Client: My target is the heme-degrading monooxygenase HmoA from Actinomycetes: MIVTVFRQRTRDGVEEEYRDIGAGVIAAAQSVPGLISFKRFRADDGENCTIVEFEDEASHNRWLAHPVHRDAMRRGRHDYFVDYTITVCQALRVLRQAPQQHVELLDD

My starting binder is this nanobody: QLQLVESGGGLVQAGGSLRLSCTASGSFYSAGWFRQGPGKEREFVAYIGKKGDNTYYADSVKGRFTISRDNAKNTLYLQMNSLKSEDTAVYYCAALRSPDDDDLVWGKGTRVTVSS

Structure prediction before any mutation:
């Protein structure tokens, strides 16, 4: 499993335009084979973080080659980002707890 | 919950045109078109932002397809020109309800067949 951690800050005055571009990125990501999850976070100090999980390196490469992703990164570097860091990780171990919800469907 | 219904699919000869529509049960933030060809995985086709001025296209359709939206009608469109046999697919519309959502809401799809 490949995990990417994309941290960035945007310039003042472009937040709405960048948000609109980000919506296009989210939409495109949902059609990428082998992309497991795409989740956006915002720190209390305003820094953005996007975590993307991929089944393998091939699915990560499909995302890197995707025209929406390439265009968004190009625009981000040129027009929107004050700074950014992309960390590409290989997962050593994944531990999950499923949502602990007691569903009464069998009793009702 | 937001529901999306596609229409306008059909059989068309190569070089022809079709216009797809996607009607939503309520307002949406941003939306796009996706397609799945026979034996293929679903792929991105086009996407349009809230205001309609940010558009994105897959390289395979750029210059031939045009995405648009009518916010008063909660409707998304895809004008498909210069159709090729490789454009044969089930076309899905999908929308984000909010800029903060991480998941698309999907329609049921409309079939497009391009005969040569």
């Amino acid at each position: 499993m490949i995990v990417t951690v994309f941290r960035q800050r945007t310039r003042d005055g472009v937040e709405e335009e960048y948000r609109d571009i980000g919506a296009g990125v989210i939409a495109a990501a949902q059609s990428v084979p082998g992309l497991i999850s795409f989740k956006r976070f915002r720190a209390d100090d305003g820094e953005n973080c996007t975590i993307v999980e991929f089944e393998d390196e091939a699915s990560h490469n499909r995302w890197l080659a995707h025209p929406v992703h390439r265009d968004a990164m190009r625009r981000g570097r040129h027009d929107y980002f004050v700074d950014y860091t992309i960390t590409v990780c290989q997962a050593l171990r994944v531990l999950r707890q499923a949502p602990q919800q007691h569903v009464e469907l069998l009793d009702d | 919950q937001l529901q999306l219904v596609e229409s306008g699919g059909g059989l068309v000869q190569a070089g022809g045109s079709l216009r797809l529509s996607c009607t939503a049960s309520g307002s949406f933030y941003s939306a796009g078109w996706f397609r799945q060809g026979p034996g293929k995985e679903r792929e991105f086709v086009a996407y349009i932002g809230k205001k309609g001025d940010n558009t994105y296209y897959a390289d395979s359709v750029k210059g031939r397809f045009t995405i648009s939206r009518d916010n008063a009608k909660n409707t998304l469109y895809l004008q498909m020109n210069s159709l090729k046999s490789e454009d044969t697919a089930v076309y899905y519309c999908a929308a984000l309800r909010s800029p903060d959502d991480d998941d698309l809401v999907w329609g049921k799809g409309t079939r497009v067949t391009v005969s040569s």

How does it sit?

Consultant: Every structure and binding effect here is computed, not measured. Numbering runs sequentially along each chain, without an antibody scheme.

The binder lies mainly along a target helix. Its Y47 covers target A23, G24 and A27, its F44 meets target A28 and V68, and its Y56 rests on target I21, G24 and V68. Binder K50 makes a backbone hydrogen bond to target D20, while the loop carrying binder P99 and D102 reaches target R19, K39 and R40. This is our first baseline, the best design so far, against which a mutant is judged.

Client: Binder S30 grazes target A23, N54 hydrogen-bonds to target R75, and D102 forms salt bridges with target K39 and R40. Would S30->G, N54->V and D102->S likely compromise the hold?

Consultant: Unlikely; the hold is predicted to tighten, and this mutant becomes the baseline. V54 settles against target I21, while G30 and S102 have no steady partner. The new hydrophobic contact may outweigh the lost polar ones, but no single change can take the credit.

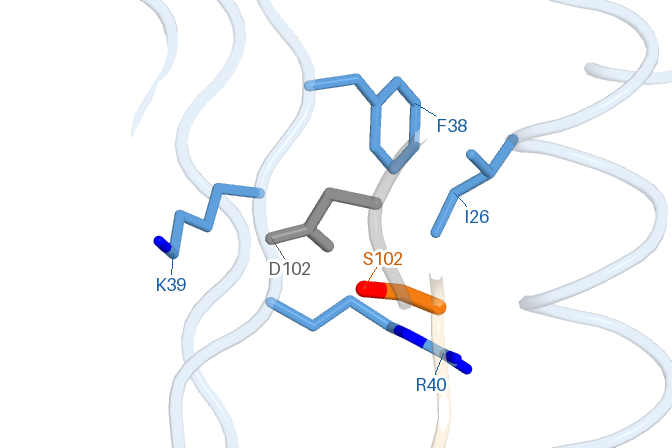
Binder D102->S, old side chain gray and new orange, with target I26, F38, K39 and R40 in blue. In every panel, a dashed line is a polar contact in that particular model; the description keeps to bonds found in a majority of the models.

Client: Binder G49 only brushes target D20. Does G49->H favour or disfavour binding?

Consultant: It disfavours predicted binding, so G49 stays. The histidine hydrogen-bonds to target D20 and presses on target I21, but binder Y56 loses target G24. The added bulk may disturb the neighbouring fit.

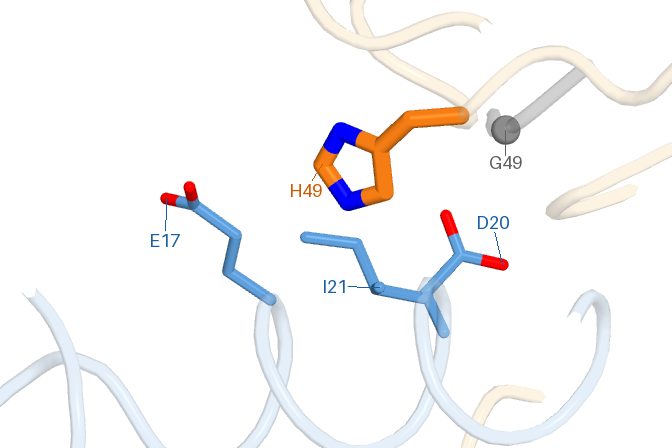
Binder G49->H beside target E17, D20 and I21.

Client: Binder A31 has no lasting target contact. How does A31->G alter the interaction?

Consultant: It leaves the modelled interaction about the same, and the baseline stands. Glycine makes no steady contact either. Elsewhere, binder Y29 gains a hydrogen bond to target D20 while binder Y47 loses one to that residue's backbone, perhaps an even trade.

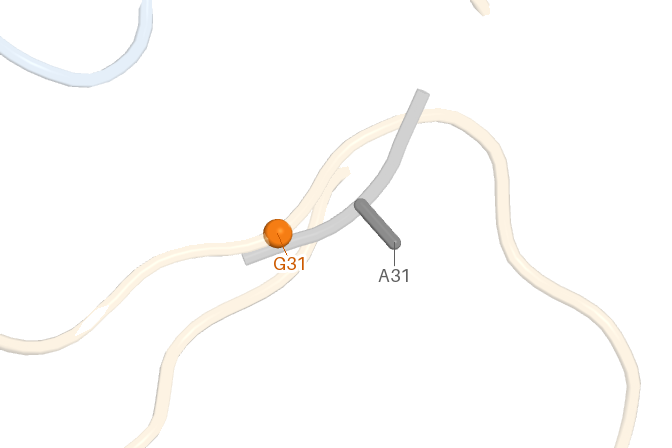
Binder A31->G, with no target residue near enough to draw.

Client: Binder G30 also lacks a steady partner. So if I introduce G30->H, does binding go down?

Consultant: Yes, predicted binding drops sharply, and we keep G30. The mutant has no reliable placement on the target. Since serine here already grazes target A23, a ring probably has too little room.

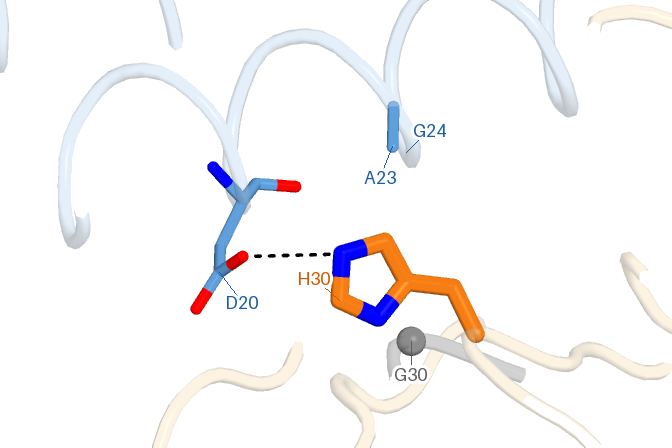
Binder G30->H near target D20, A23 and G24.

Client: Binder Y47 hydrogen-bonds to target D20 besides covering the helix, V54 touches target I21, and Y56 meets target I21, G24, V68 and D71. Do Y47->F, V54->T and Y56->W improve recognition?

Consultant: No; predicted recognition is essentially unaffected, so none is kept. F47 retains the packing without the hydrogen bonds, T54 makes only faint contact, and W56 hydrogen-bonds to target D71. Keeping both aromatic surfaces may be what preserves the fit.

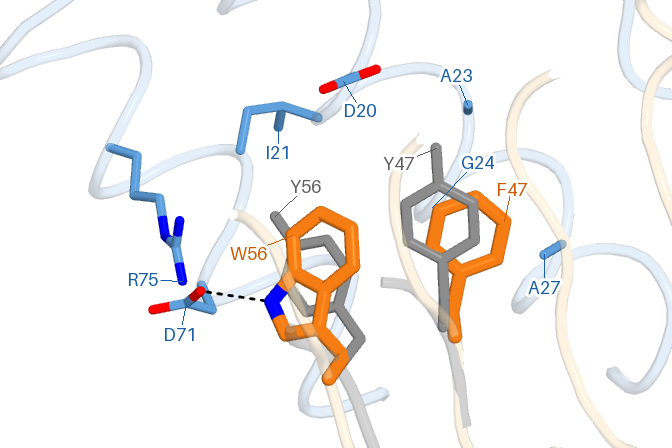
Binder Y56->W and Y47->F with target D20, I21, A23, G24, A27 and D71.

Client: Binder G30 has no stable contact, V54 rests on target I21, and T55 skims target R75. Would G30->S, V54->I and T55->I compromise the hold?

Consultant: Unlikely; the computed hold stays about the same, and the baseline is unchanged. S30 grazes target A23, I54 lies against target D20 and I21, and I55 finds no partner. Serine seems small enough for position 30.

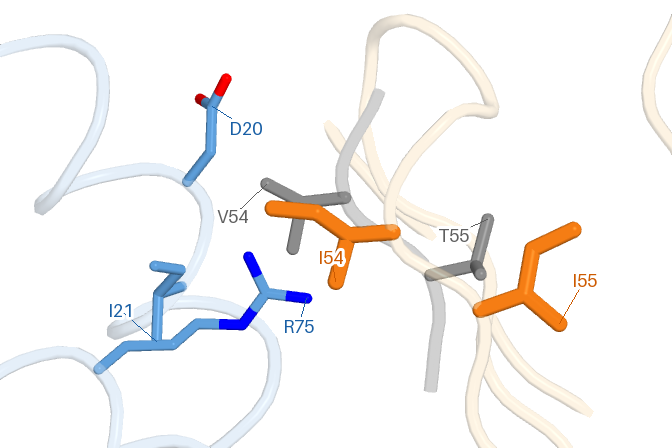
Binder V54->I and T55->I with target D20, I21 and R75.

Client: Binder G49 lightly touches target D20, and Y56 spans target I21, G24, V68 and D71. Comment on whether G49->R with Y56->Q favours binding.

Consultant: The pair strongly disfavours predicted binding and is set aside. No dependable complex emerges. Crowding at 49 or losing the ring at 56 could each be responsible.

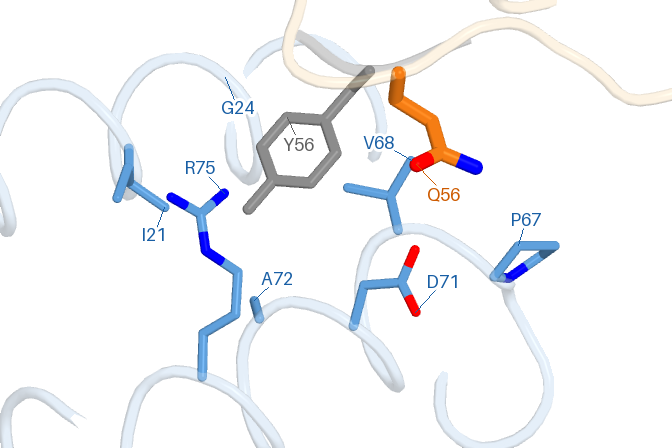
Binder Y56->Q with target I21, G24, V68, D71 and their neighbours.

Client: Binder Y47 bonds to target D20 and covers target A23, G24 and A27; G49 brushes target D20; D100 forms a salt bridge with target R19. How do Y47->K, G49->S and D100->G alter the interaction?

Consultant: The predicted interaction is greatly diminished, so the baseline stays. There is no trustworthy arrangement to inspect. Lysine would plausibly suit that nonpolar patch poorly, though the other changes may contribute.

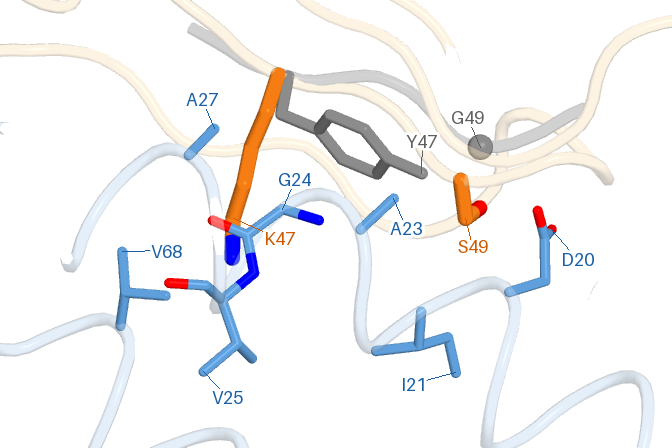
Binder Y47->K and G49->S with target D20, A23, G24, A27 and nearby residues.

Client: Binder V54 contacts target I21, and L104 just reaches target Q30. If I introduce V54->W and L104->F, does binding go down?

Consultant: No, it is predicted to go up, and both changes enter the baseline. W54 spreads over target I21, G24, V68 and R75 and hydrogen-bonds to target D71. F104 meets target A27, and binder G30 gains a backbone hydrogen bond to target D20. Tryptophan's broad ring and NH donor seem suited to bridging the two helical stretches, although its effect isn't separated from that of F104.

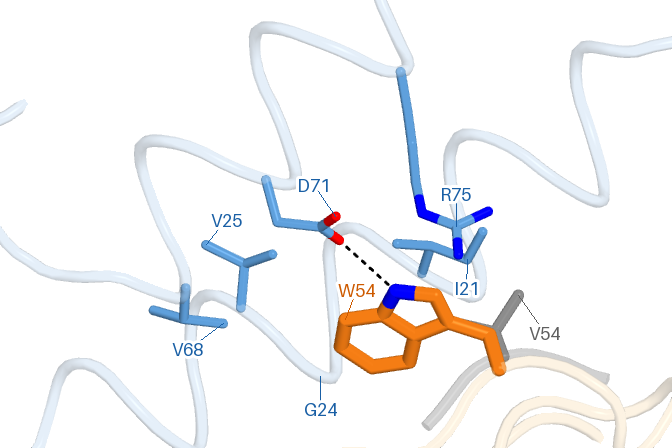
Binder V54->W among target I21, G24, V25, V68, D71 and R75.

Client: With binder G30 bonded to target D20 and W54 bridging those helices, do G30->H and W54->I confer improved recognition?

Consultant: No, predicted recognition worsens greatly, and neither is kept. The binder cannot be placed with confidence. H30 is a likely cause, given its effect alone on the earlier baseline; shrinking W54 may add to it.

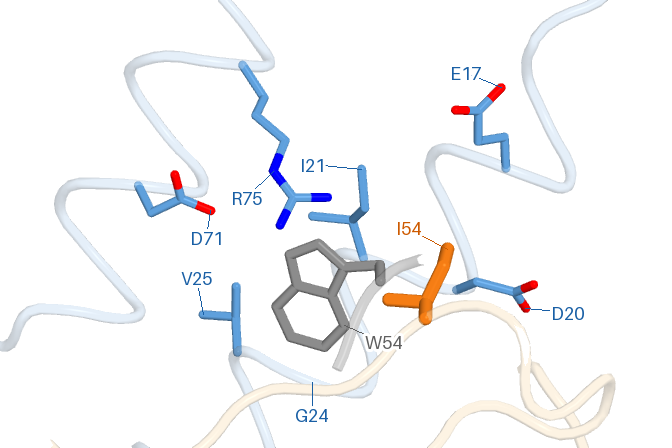
Binder W54->I with target I21, G24, V25, D71, R75 and their neighbours.

Client: Binder G30 and K50 both make backbone hydrogen bonds to target D20, and S102 skims target I26 and R40. Would G30->Y, K50->R and S102->K compromise the hold?

Consultant: Yes, severely, by prediction, so we keep the baseline. No convincing bound structure appears. Bulk at 30 is again my suspect, though the changes aren't isolated.

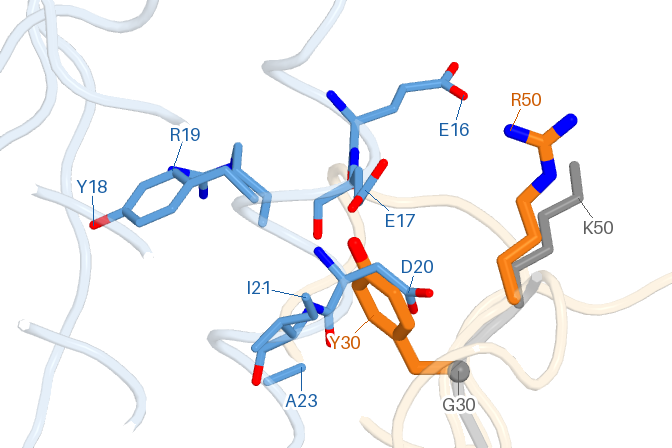
Binder G30->Y and K50->R, laid onto the baseline's pose, near target E16 through I21 and A23.

Client: Binder P99 rests against target E16. Does P99->K favour or disfavour binding?

Consultant: It disfavours modelled binding, so P99 remains. Lysine only grazes target E16, R19 and R40, and binder G30 loses its bond to target D20. Proline's rigidity probably helps shape this loop, and lysine gains no salt bridge in return.

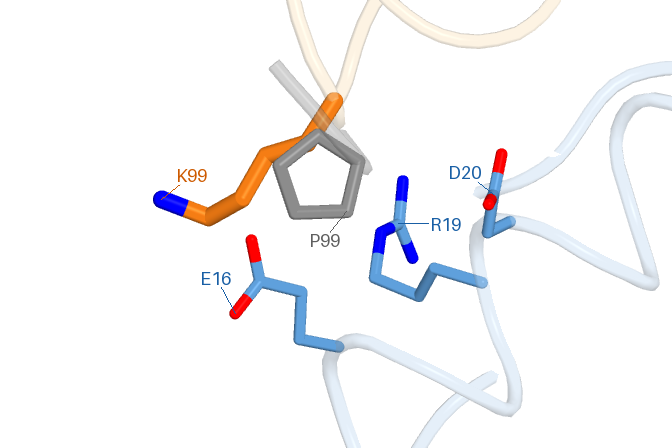
Binder P99->K beside target E16, R19 and D20.

Client: Binder W54 bridges the helices, Y56 touches target A28 and V68, and S102 brushes target I26 and R40. State how W54->D, Y56->N and S102->Q alter the interaction.

Consultant: The computed interaction is much diminished, and the baseline holds. No placement is reliable. Small polar groups presumably cannot replace two aromatic surfaces, and D54 might also repel target D71.

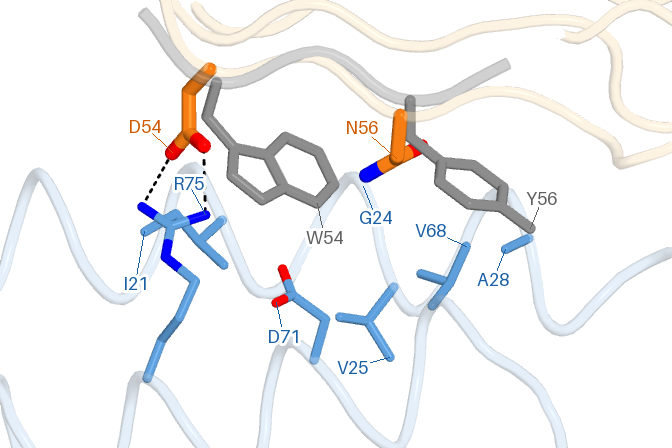
Binder W54->D and Y56->N with target I21, G24, V25, A28, V68, D71 and R75.

Client: Binder Y29 lies against target E16, K50 bonds to target D20, and W54 reaches from target I21 to D71 and R75. So with Y29->R, K50->L and W54->F, does binding go down?

Consultant: No, it is expected to hold roughly steady, and the baseline stays. R29 forms a salt bridge with target E16, L50 scarcely reaches target D20, and F54 covers target D20 and I21. The new charge pair may offset the lost hydrogen bonds and smaller ring.

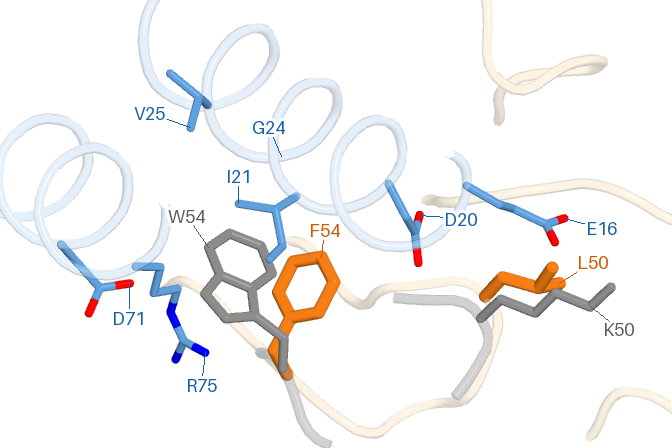
Binder W54->F and K50->L with target E16, D20, I21, D71 and nearby residues.

Client: Binder G30 has its backbone bond to target D20. Does G30->K improve recognition?

Consultant: No, predicted recognition becomes far worse, so glycine stays. The mutant finds no credible docking position. As with histidine, a large side chain probably cannot fit so close to the target helix.

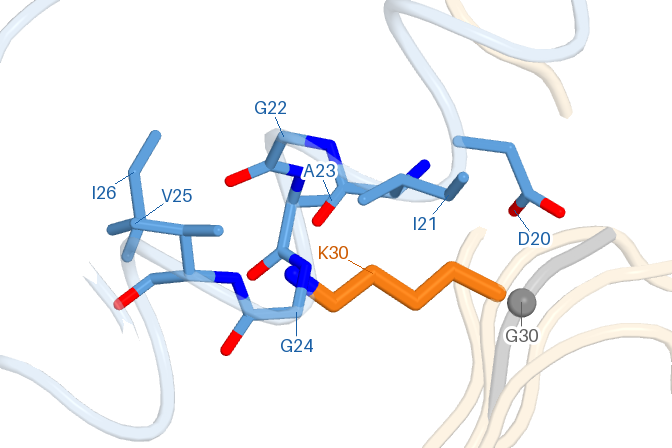
Binder G30->K, laid onto the baseline's pose, beside target D20 through I26.

Client: Binder G49 grazes target D20, and D100 forms salt bridges with target R19 and R42. Would G49->Y and D100->E compromise the hold?

Consultant: Yes, the modelled hold weakens greatly, and neither is adopted. The bound arrangement is too uncertain to read. Glutamate keeps the charge, so I suspect the ring at 49, where histidine alone is also unfavourable.

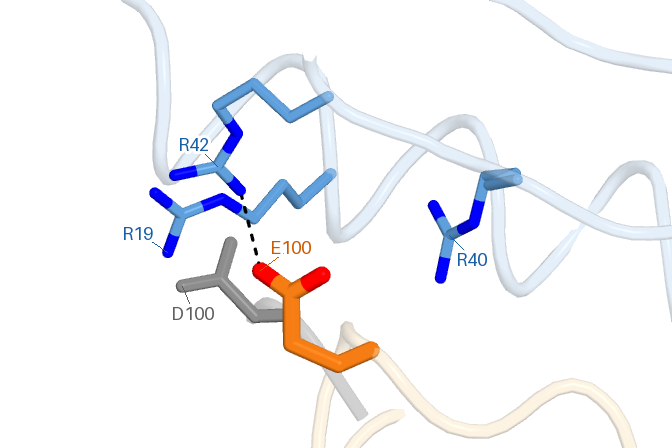
Binder D100->E with target R19, R40 and R42.

Client: Binder D100 still pairs with target R19 and R42. Comment on whether D100->Y favours or disfavours binding.

Consultant: It strongly favours predicted binding and joins the baseline. Y100 lies against target E15, E16 and R19. Binder P99 gains a backbone hydrogen bond to target R19 and W54 reaches target V25, although Y47 loses one bond to target D20 and F104 leaves target A27. Charged side chains have nonpolar stems, and covering them with a ring may be worth more than exposed salt bridges.

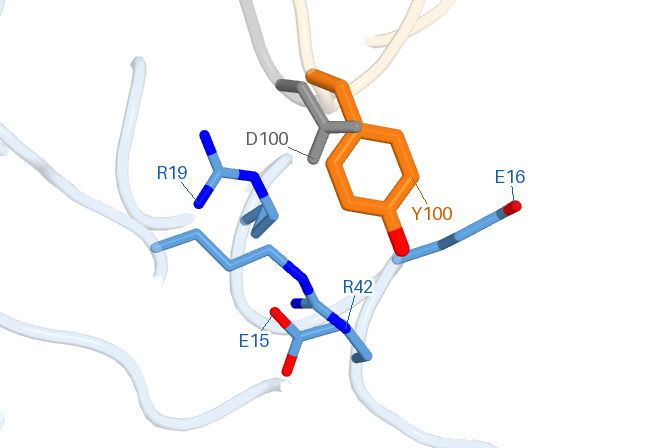
Binder D100->Y with target E15, E16, R19 and R42.

Client: Which design comes out best overall?

Consultant: That mutant, predicted to bind far better than the start, with a confidently modelled interface. It carries S30->G, N54->W, D100->Y, D102->S and L104->F: QLQLVESGGGLVQAGGSLRLSCTASGSFYGAGWFRQGPGKEREFVAYIGKKGDWTYYADSVKGRFTISRDNAKNTLYLQMNSLKSEDTAVYYCAALRSPYDSDFVWGKGTRVTVSS

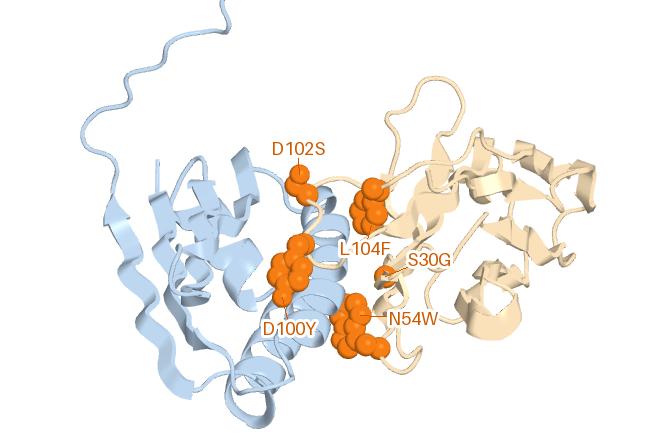
The final complex, target pale blue and binder pale orange, with side chains that differ from the start as orange spheres.

Client: What does this target want from a binder?

Consultant: The predictions favour aromatic side chains over its helices, where small residues leave room for rings. Binder F34, F44 and Y47 cover the patch of target A23, G24, A27 and A28, while binder W54 and Y56 bridge toward target V68. Tyrosine at binder 100 is the one gain traced to a single change. Other aromatics at 47, 54 and 56 appear tolerated, at least in combined mutants.

They also favour glycine or serine at binder 30, glycine at 49 and proline at 99. Polar contacts complete the fit: binder G30, Y47 and K50 hydrogen-bond to target D20, binder Y29 bonds to target E16, and binder K51 pairs with target E17.

They argue against bulk at binder 30 or 49, lysine at 99 and, on the evidence of combined changes only, trading the rings at 47, 54 or 56 for polar or charged groups.